A tryptophan on a strand of this bacterial cupin is the landmark of the binding site, with other aromatic side chains around it and charged ones nearby. The binder is a 64-residue minibinder that meets this surface with two helices. All structures and outcomes here come from computational prediction and assessment of the interface, not from measurement.

Target sequence: MKKITVKRLEDEELCKRGIFSWPIWEKEVSKFSWIYSEEEACYIVDGKATVTPLDGQHAISVSSGDYVVFPAGLECIWEIHEAIKKHFNFE

Starting binder: QNEEARRRRLRVIAELQSAFQHTQASVYRAYPRLGLPVSPEVKRAFNRLFDAVVEIANAIEAED

In silico complex, binder last:
Amino acid sequence: MKKITVKRLEDEELCKRGIFSWPIWEKEVSKFSWIYSEEEACYIVDGKATVTPLDGQHAISVSSGDYVVFPAGLECIWEIHEAIKKHFNFE
Amino acid sequence: QNEEARRRRLRVIAELQSAFQHTQASVYRAYPRLGLPVSPEVKRAFNRLFDAVVEIANAIEAED
Repeated sequence: MKKITVKRLEDEELCKRGIFSWPIWEKEVSKFSWIYSEEEACYIVDGKATVTPLDGQHAISVSSGDYVVFPAGLECIWEIHEAIKKHFNFE
Repeated sequence: QNEEARRRRLRVIAELQSAFQHTQASVYRAYPRLGLPVSPEVKRAFNRLFDAVVEIANAIEAED
């Protein structure tokens, strides 16, 4: 099962991982589907969204301070409730 | 047959979305490397481009 993981990391760990040097993505209130070809890690700076996997897993909420990993192969629907600002990285 | 065609369309959409993400990331990484800030205008343009990518994906998914 391809599972979204959500964590809260201490600021020290965020700095150690170099997360704040990752590029920033911003998006206003909207709804769209997305297919992850690669694993993506992101850190939510601001905003609120619900991500609903299409494989029957429960939707998750993400908000400011969340470190989120989307697995490769995930197909989902993003619904942004408050404008999102996030750092992202994939590889 | 219809399921197989639908799965092929989803693969095309995944390719589209991957190409967009890599393009945006490359541009956003180049700015600080060259000592430049990403301008608000460039960010807005990428957001409009993202919306267009969503429109294309929706059109591909709707094909029969």

Each candidate makes replacements in the binder and is compared with the current lead, initially the starting design.

## Candidate 1

Bottom line on Y to F at position 28 with N to F at position 47: poorer predicted binding. F28 still touches target P23 but loses target I24. F47 rests against target E26, without the asparagine's hydrogen bond to that backbone, and binder A14 loses its backbone bond to target S37. Both replacements remove polar groups, and either could be responsible.

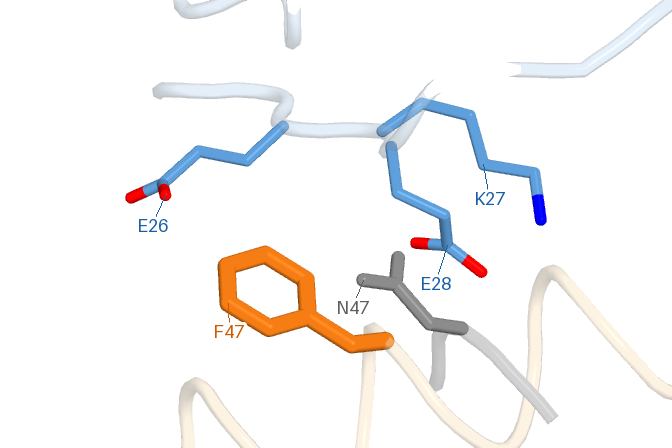
N to F at position 47 near target E26, K27 and E28, with the old side chain gray, the new one orange and target residues blue. Dashes in these pictures mark polar contacts in a single prediction; the text counts only contacts that most of the models share.

## Candidate 2

With Q to M at position 17 and R to H at position 29, the predicted association seems to deteriorate sharply. In the lead, Q17 lies against target W34 and hydrogen-bonds to the backbone of target I35, while R29 meets target P23 and N89. Methionine lacks the amide and histidine has less reach, but the complex is too uncertain to show what either does.

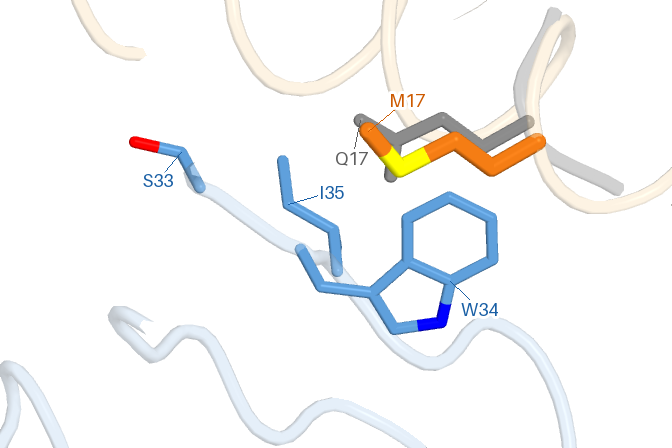
Q to M at position 17, with target S33, W34 and I35.

## Candidate 3

For F to Y at position 50 with V to T at position 54, the computed effect on binding is strongly unfavorable. The lead's F50 sits among target W25, K27, F32 and W34, and V54 touches target F32. Each replacement brings a hydroxyl to a largely nonpolar patch, where burial may be costly. No reliable binding arrangement emerges to confirm this.

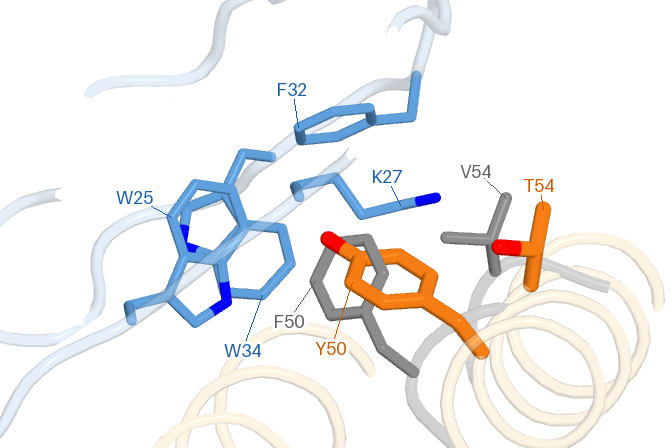
F to Y at position 50 and V to T at position 54, with target W25, K27, F32 and W34.

## Candidate 4

The predicted effect of S to D at position 18 with A to L at position 25 is negative. S18 only grazes target S37; D18 hydrogen-bonds to it but brings a negative charge close to target E38. L25 adds target P23 to the alanine's contacts with target F88 and F90, while binder Y28 loses target I24. Repulsion or crowding may outweigh the gains.

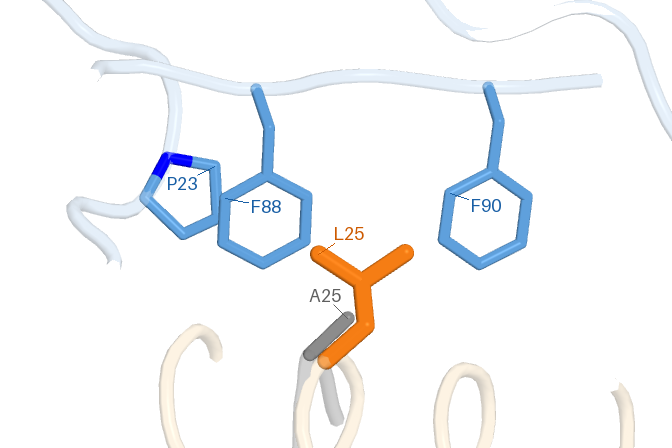
A to L at position 25, with target P23, F88 and F90.

## Candidate 5

Bottom line on Q to N at position 21 with V to Y at position 54: weaker modelled binding. N21 keeps target W34 and F90 but drops the hydrogen bond to target E40. Y54 retains target F32 and reaches target S33, bonding to its backbone. With gains and losses mixed, the contacts do not settle the cause.

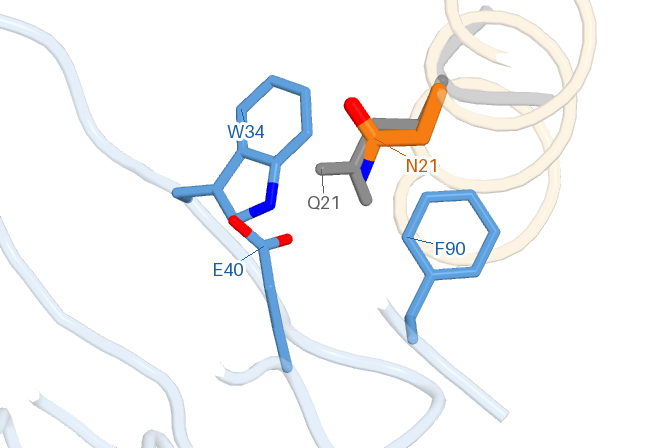
Q to N at position 21, with target W34, E40 and F90.

## Candidate 6

With Q to S at position 21 and Q to H at position 24, the predicted association seems to improve greatly. Q24 only brushes target W25, whereas H24 lies against target W25 and F88 and hydrogen-bonds to the backbone of target I24. Histidine suits such a spot, offering a flat ring and polar nitrogens together. S21 gives up target W34 and E40 but keeps F90, and its smaller size may let the helix settle. The pair is carried forward as the current lead.

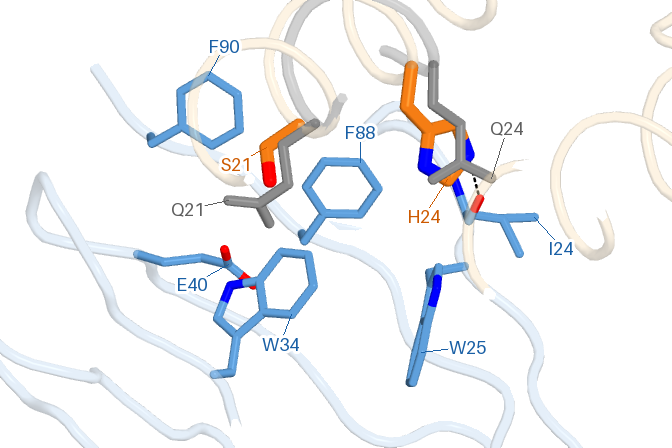
Q to S at position 21 and Q to H at position 24, with target I24, W25, W34, E40, F88 and F90.

## Candidate 7

For F to V at position 50 with V to Y at position 53, the expected effect on binding is strongly unfavorable. Valine probably cannot fill the space F50 occupies among the target's aromatic rings, and tyrosine may be too bulky where V53 sits at the edge of target W34. The prediction cannot place this binder dependably, so both explanations are tentative.

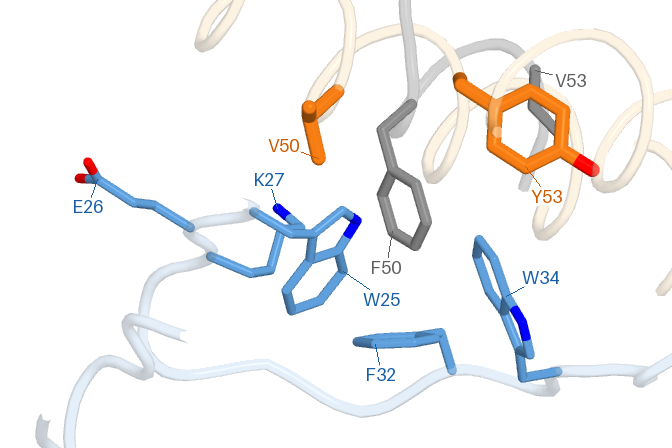
F to V at position 50 and V to Y at position 53, with target W25, K27, F32 and W34.

## Candidate 8

The effect of L to R at position 10 with F to Y at position 20 on predicted binding is positive. R10 keeps the leucine's contact with target I35 and adds a salt bridge to target E75. Y20 settles against target W34, which F20 hardly reaches. Either could help, and both enter the current lead.

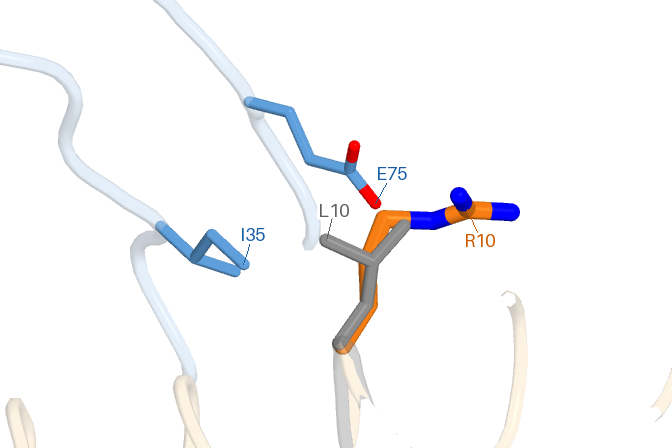
L to R at position 10, with target I35 and E75.

## Candidate 9

Bottom line on R to L at position 10 with V to I at position 12: predicted binding essentially unaffected. L10 touches target I35 and E75 without the salt bridge, and position 12 has no lasting target contact either way. The bridge appears dispensable, which points toward Y20 as the source of the previous gain. The lead keeps R10.

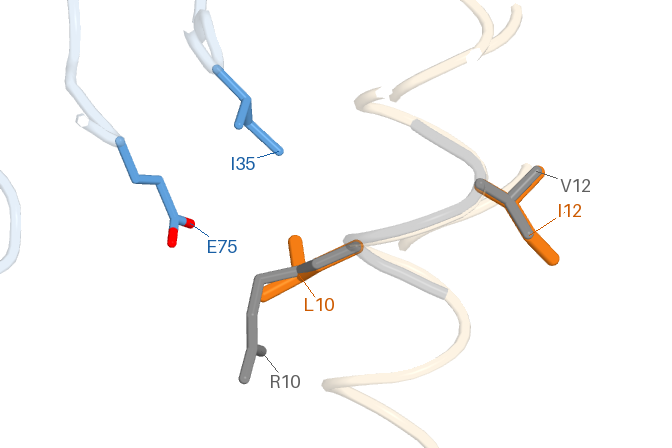
R to L at position 10 and V to I at position 12, with target I35 and E75.

## Candidate 10

With R to L at position 10 and D to Q at position 64, the modelled association seems to hold. Leucine again keeps target I35 and forfeits the salt bridge. The terminal residue stays clear of the target, and binder E61 comes near the like-charged target E75 at no evident cost. The lead is unchanged.

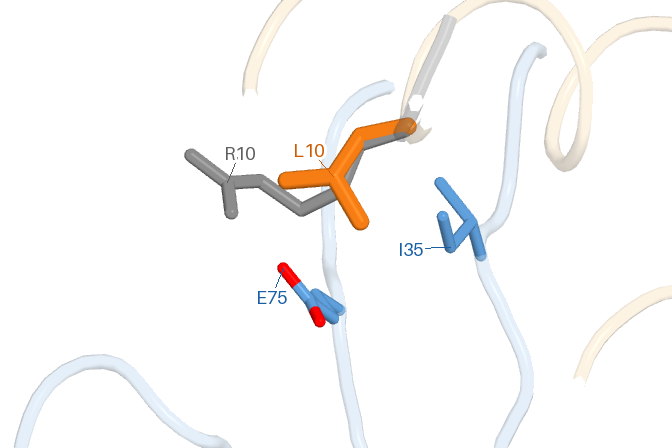
R to L at position 10, with target I35 and E75.

## Candidate 11

For Y to L at position 28 with F to S at position 50, the computed effect on binding is unfavorable. L28 keeps target P23 but loses I24. S50 trades the ring's broad nonpolar contact for a hydrogen bond to target K27, and binder K43 loses its salt bridge to target E26. New hydrogen bonds from binder Q17 and Y20 apparently cannot compensate.

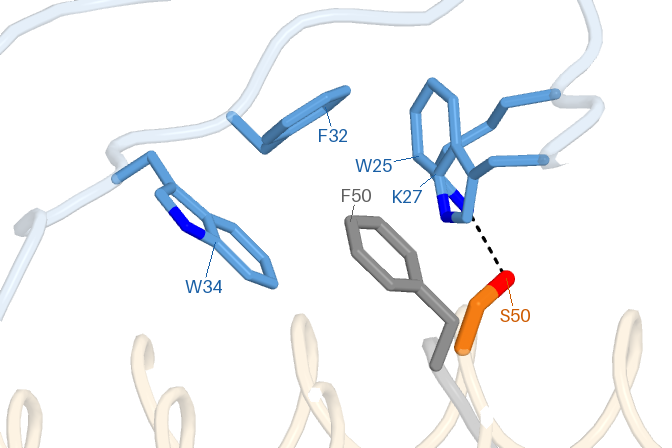
F to S at position 50, with target W25, K27, F32 and W34.

## Candidate 12

The predicted effect of Y to F at position 20 with S to Q at position 21 is negative. Q21 regains target W34 and E40, but F20 and binder V53 slip away from target W34, and binder D51 nears the like-charged target E28. This fits a preference for tyrosine beside a small neighbor, though the two reversions cannot be separated.

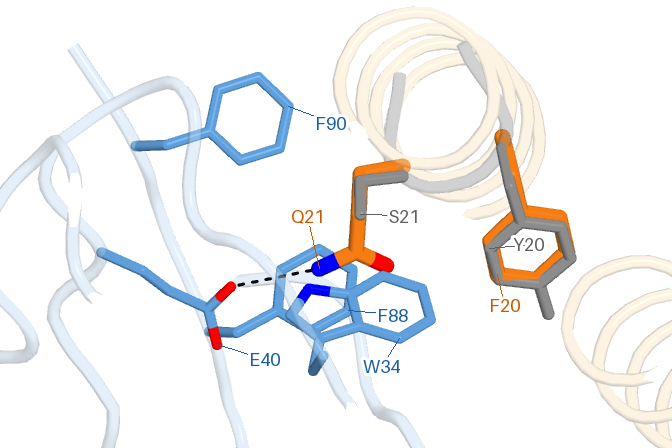
Y to F at position 20 and S to Q at position 21, with target W34, E40, F88 and F90.

## Candidate 13

Bottom line on K to Q at position 43 with D to V at position 51: much poorer predicted binding. In the lead, K43 pairs with target E26 and D51 with target K27. The uncharged replacements scarcely reach those partners, and binder Y28 loses target I24. The salt bridges likely help anchor the second helix, although their individual shares are unknown.

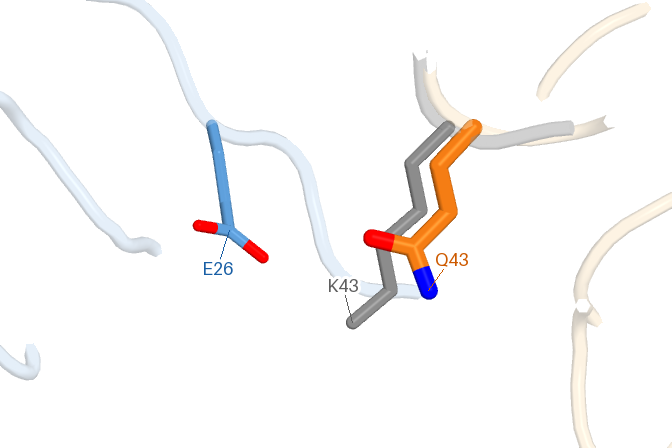
K to Q at position 43, with target E26.

## Candidate 14

With N to S at position 2 and R to L at position 10, the predicted association seems to hold. Position 2 does not engage the target with either side chain, and L10 preserves the contact with target I35. Losing the bridge to target E75 again costs little, and the lead stands.

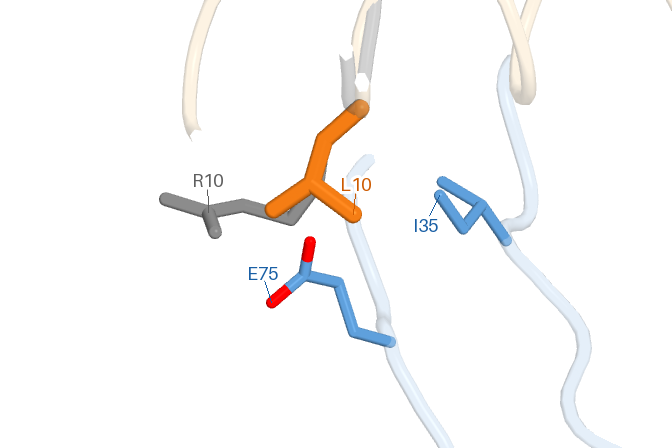
R to L at position 10, with target I35 and E75.

## Candidate 15

For Q to I at position 17 with H to Y at position 22, the expected effect on binding is roughly null. I17 keeps target W34 and swaps a backbone hydrogen bond for nonpolar contact with target I35. Y22, like the histidine, bonds to target E38 and touches target F90. Binder Y20 gains a bond to target W25 while A14, Y28 and V53 in the binder lose contacts, so the changes may cancel. Neither replacement is kept.

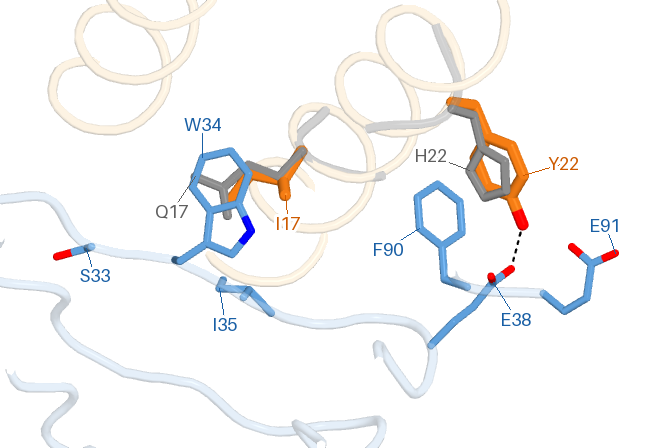
Q to I at position 17 and H to Y at position 22, with target W34, I35, E38 and F90.

## Candidate 16

The effect of I to V at position 13 with S to A at position 21 on modelled binding is neutral. V13 still reaches target I35, and A21 still touches target F90. Small size, more than the serine hydroxyl, seems to be what suits position 21. The lead stays as it is.

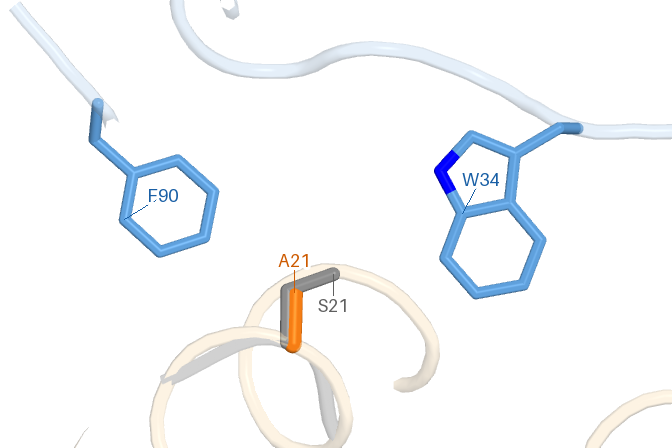
S to A at position 21, with target W34 and F90.

## Candidate 17

Bottom line on R to K at position 10 with R to Y at position 29: poorer predicted binding. K10 maintains the salt bridge to target E75 but leaves target I35, which both arginine and leucine cover. Y29 keeps target P23 and the hydrogen bond to target N89, and adds target W22. The lost I35 contact is a plausible cause, though Y29 may contribute.

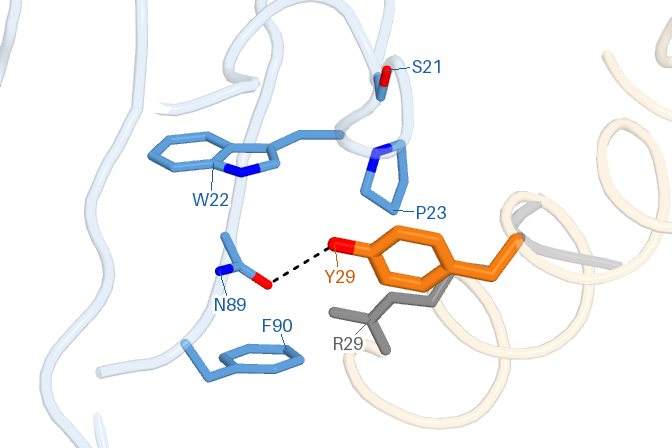
R to Y at position 29, with target W22, P23 and N89.

## Candidate 18

With R to K at position 10 and D to R at position 51, the predicted association seems to deteriorate. K10 again holds target E75 and misses I35. R51 reverses the charge that paired with target K27 and finds no stable partner. Either loss could explain the decline.

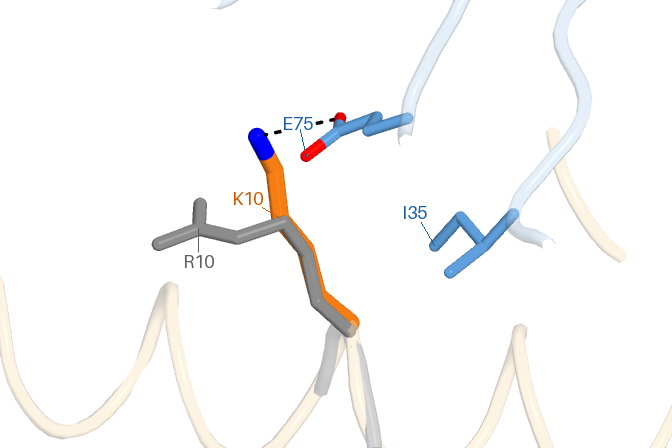
R to K at position 10, with target I35 and E75.

## What this target wants

The best design is candidate 8, carrying R10, Y20, S21 and H24. It has a confidently modelled interface and far better predicted binding than the start.

Final binder: QNEEARRRRRRVIAELQSAYSHTHASVYRAYPRLGLPVSPEVKRAFNRLFDAVVEIANAIEAED

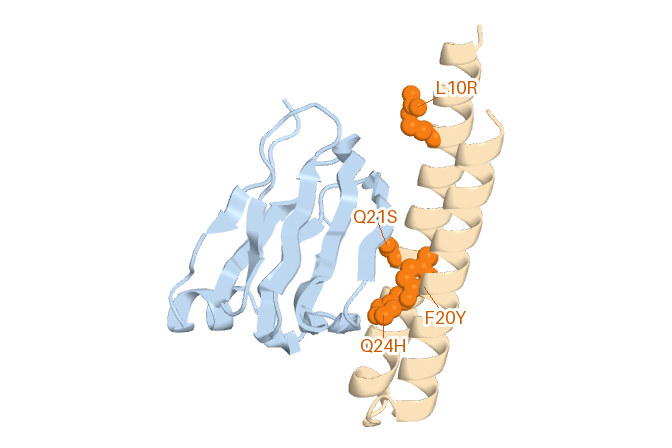
The final complex, with the target pale blue, the binder pale orange and side chains that differ from the start as orange spheres.

The predictions favor rings against the target's aromatic surface: binder F50 among target W25, F32 and W34, H24 against target W25 and F88, and Y20 against target W34. Position 21 does well with serine or alanine beside target F90. Position 10 appears to need contact with target I35, from arginine or leucine, more than a bridge to target E75. Around this core, they favor retaining binder Y28 against target P23 and I24, and the complementary charges of binder K43 and D51 opposite target E26 and K27. Positions 13, 17 and 22 tolerate valine, isoleucine and tyrosine respectively in the pairs tried.

Since replacements come in pairs, the cautions are inferences. The predictions argue against replacing F50, neutralizing the second helix's salt bridges, using lysine at position 10, placing an acid near target E38, or adding bulk at positions 25, 53 and 54.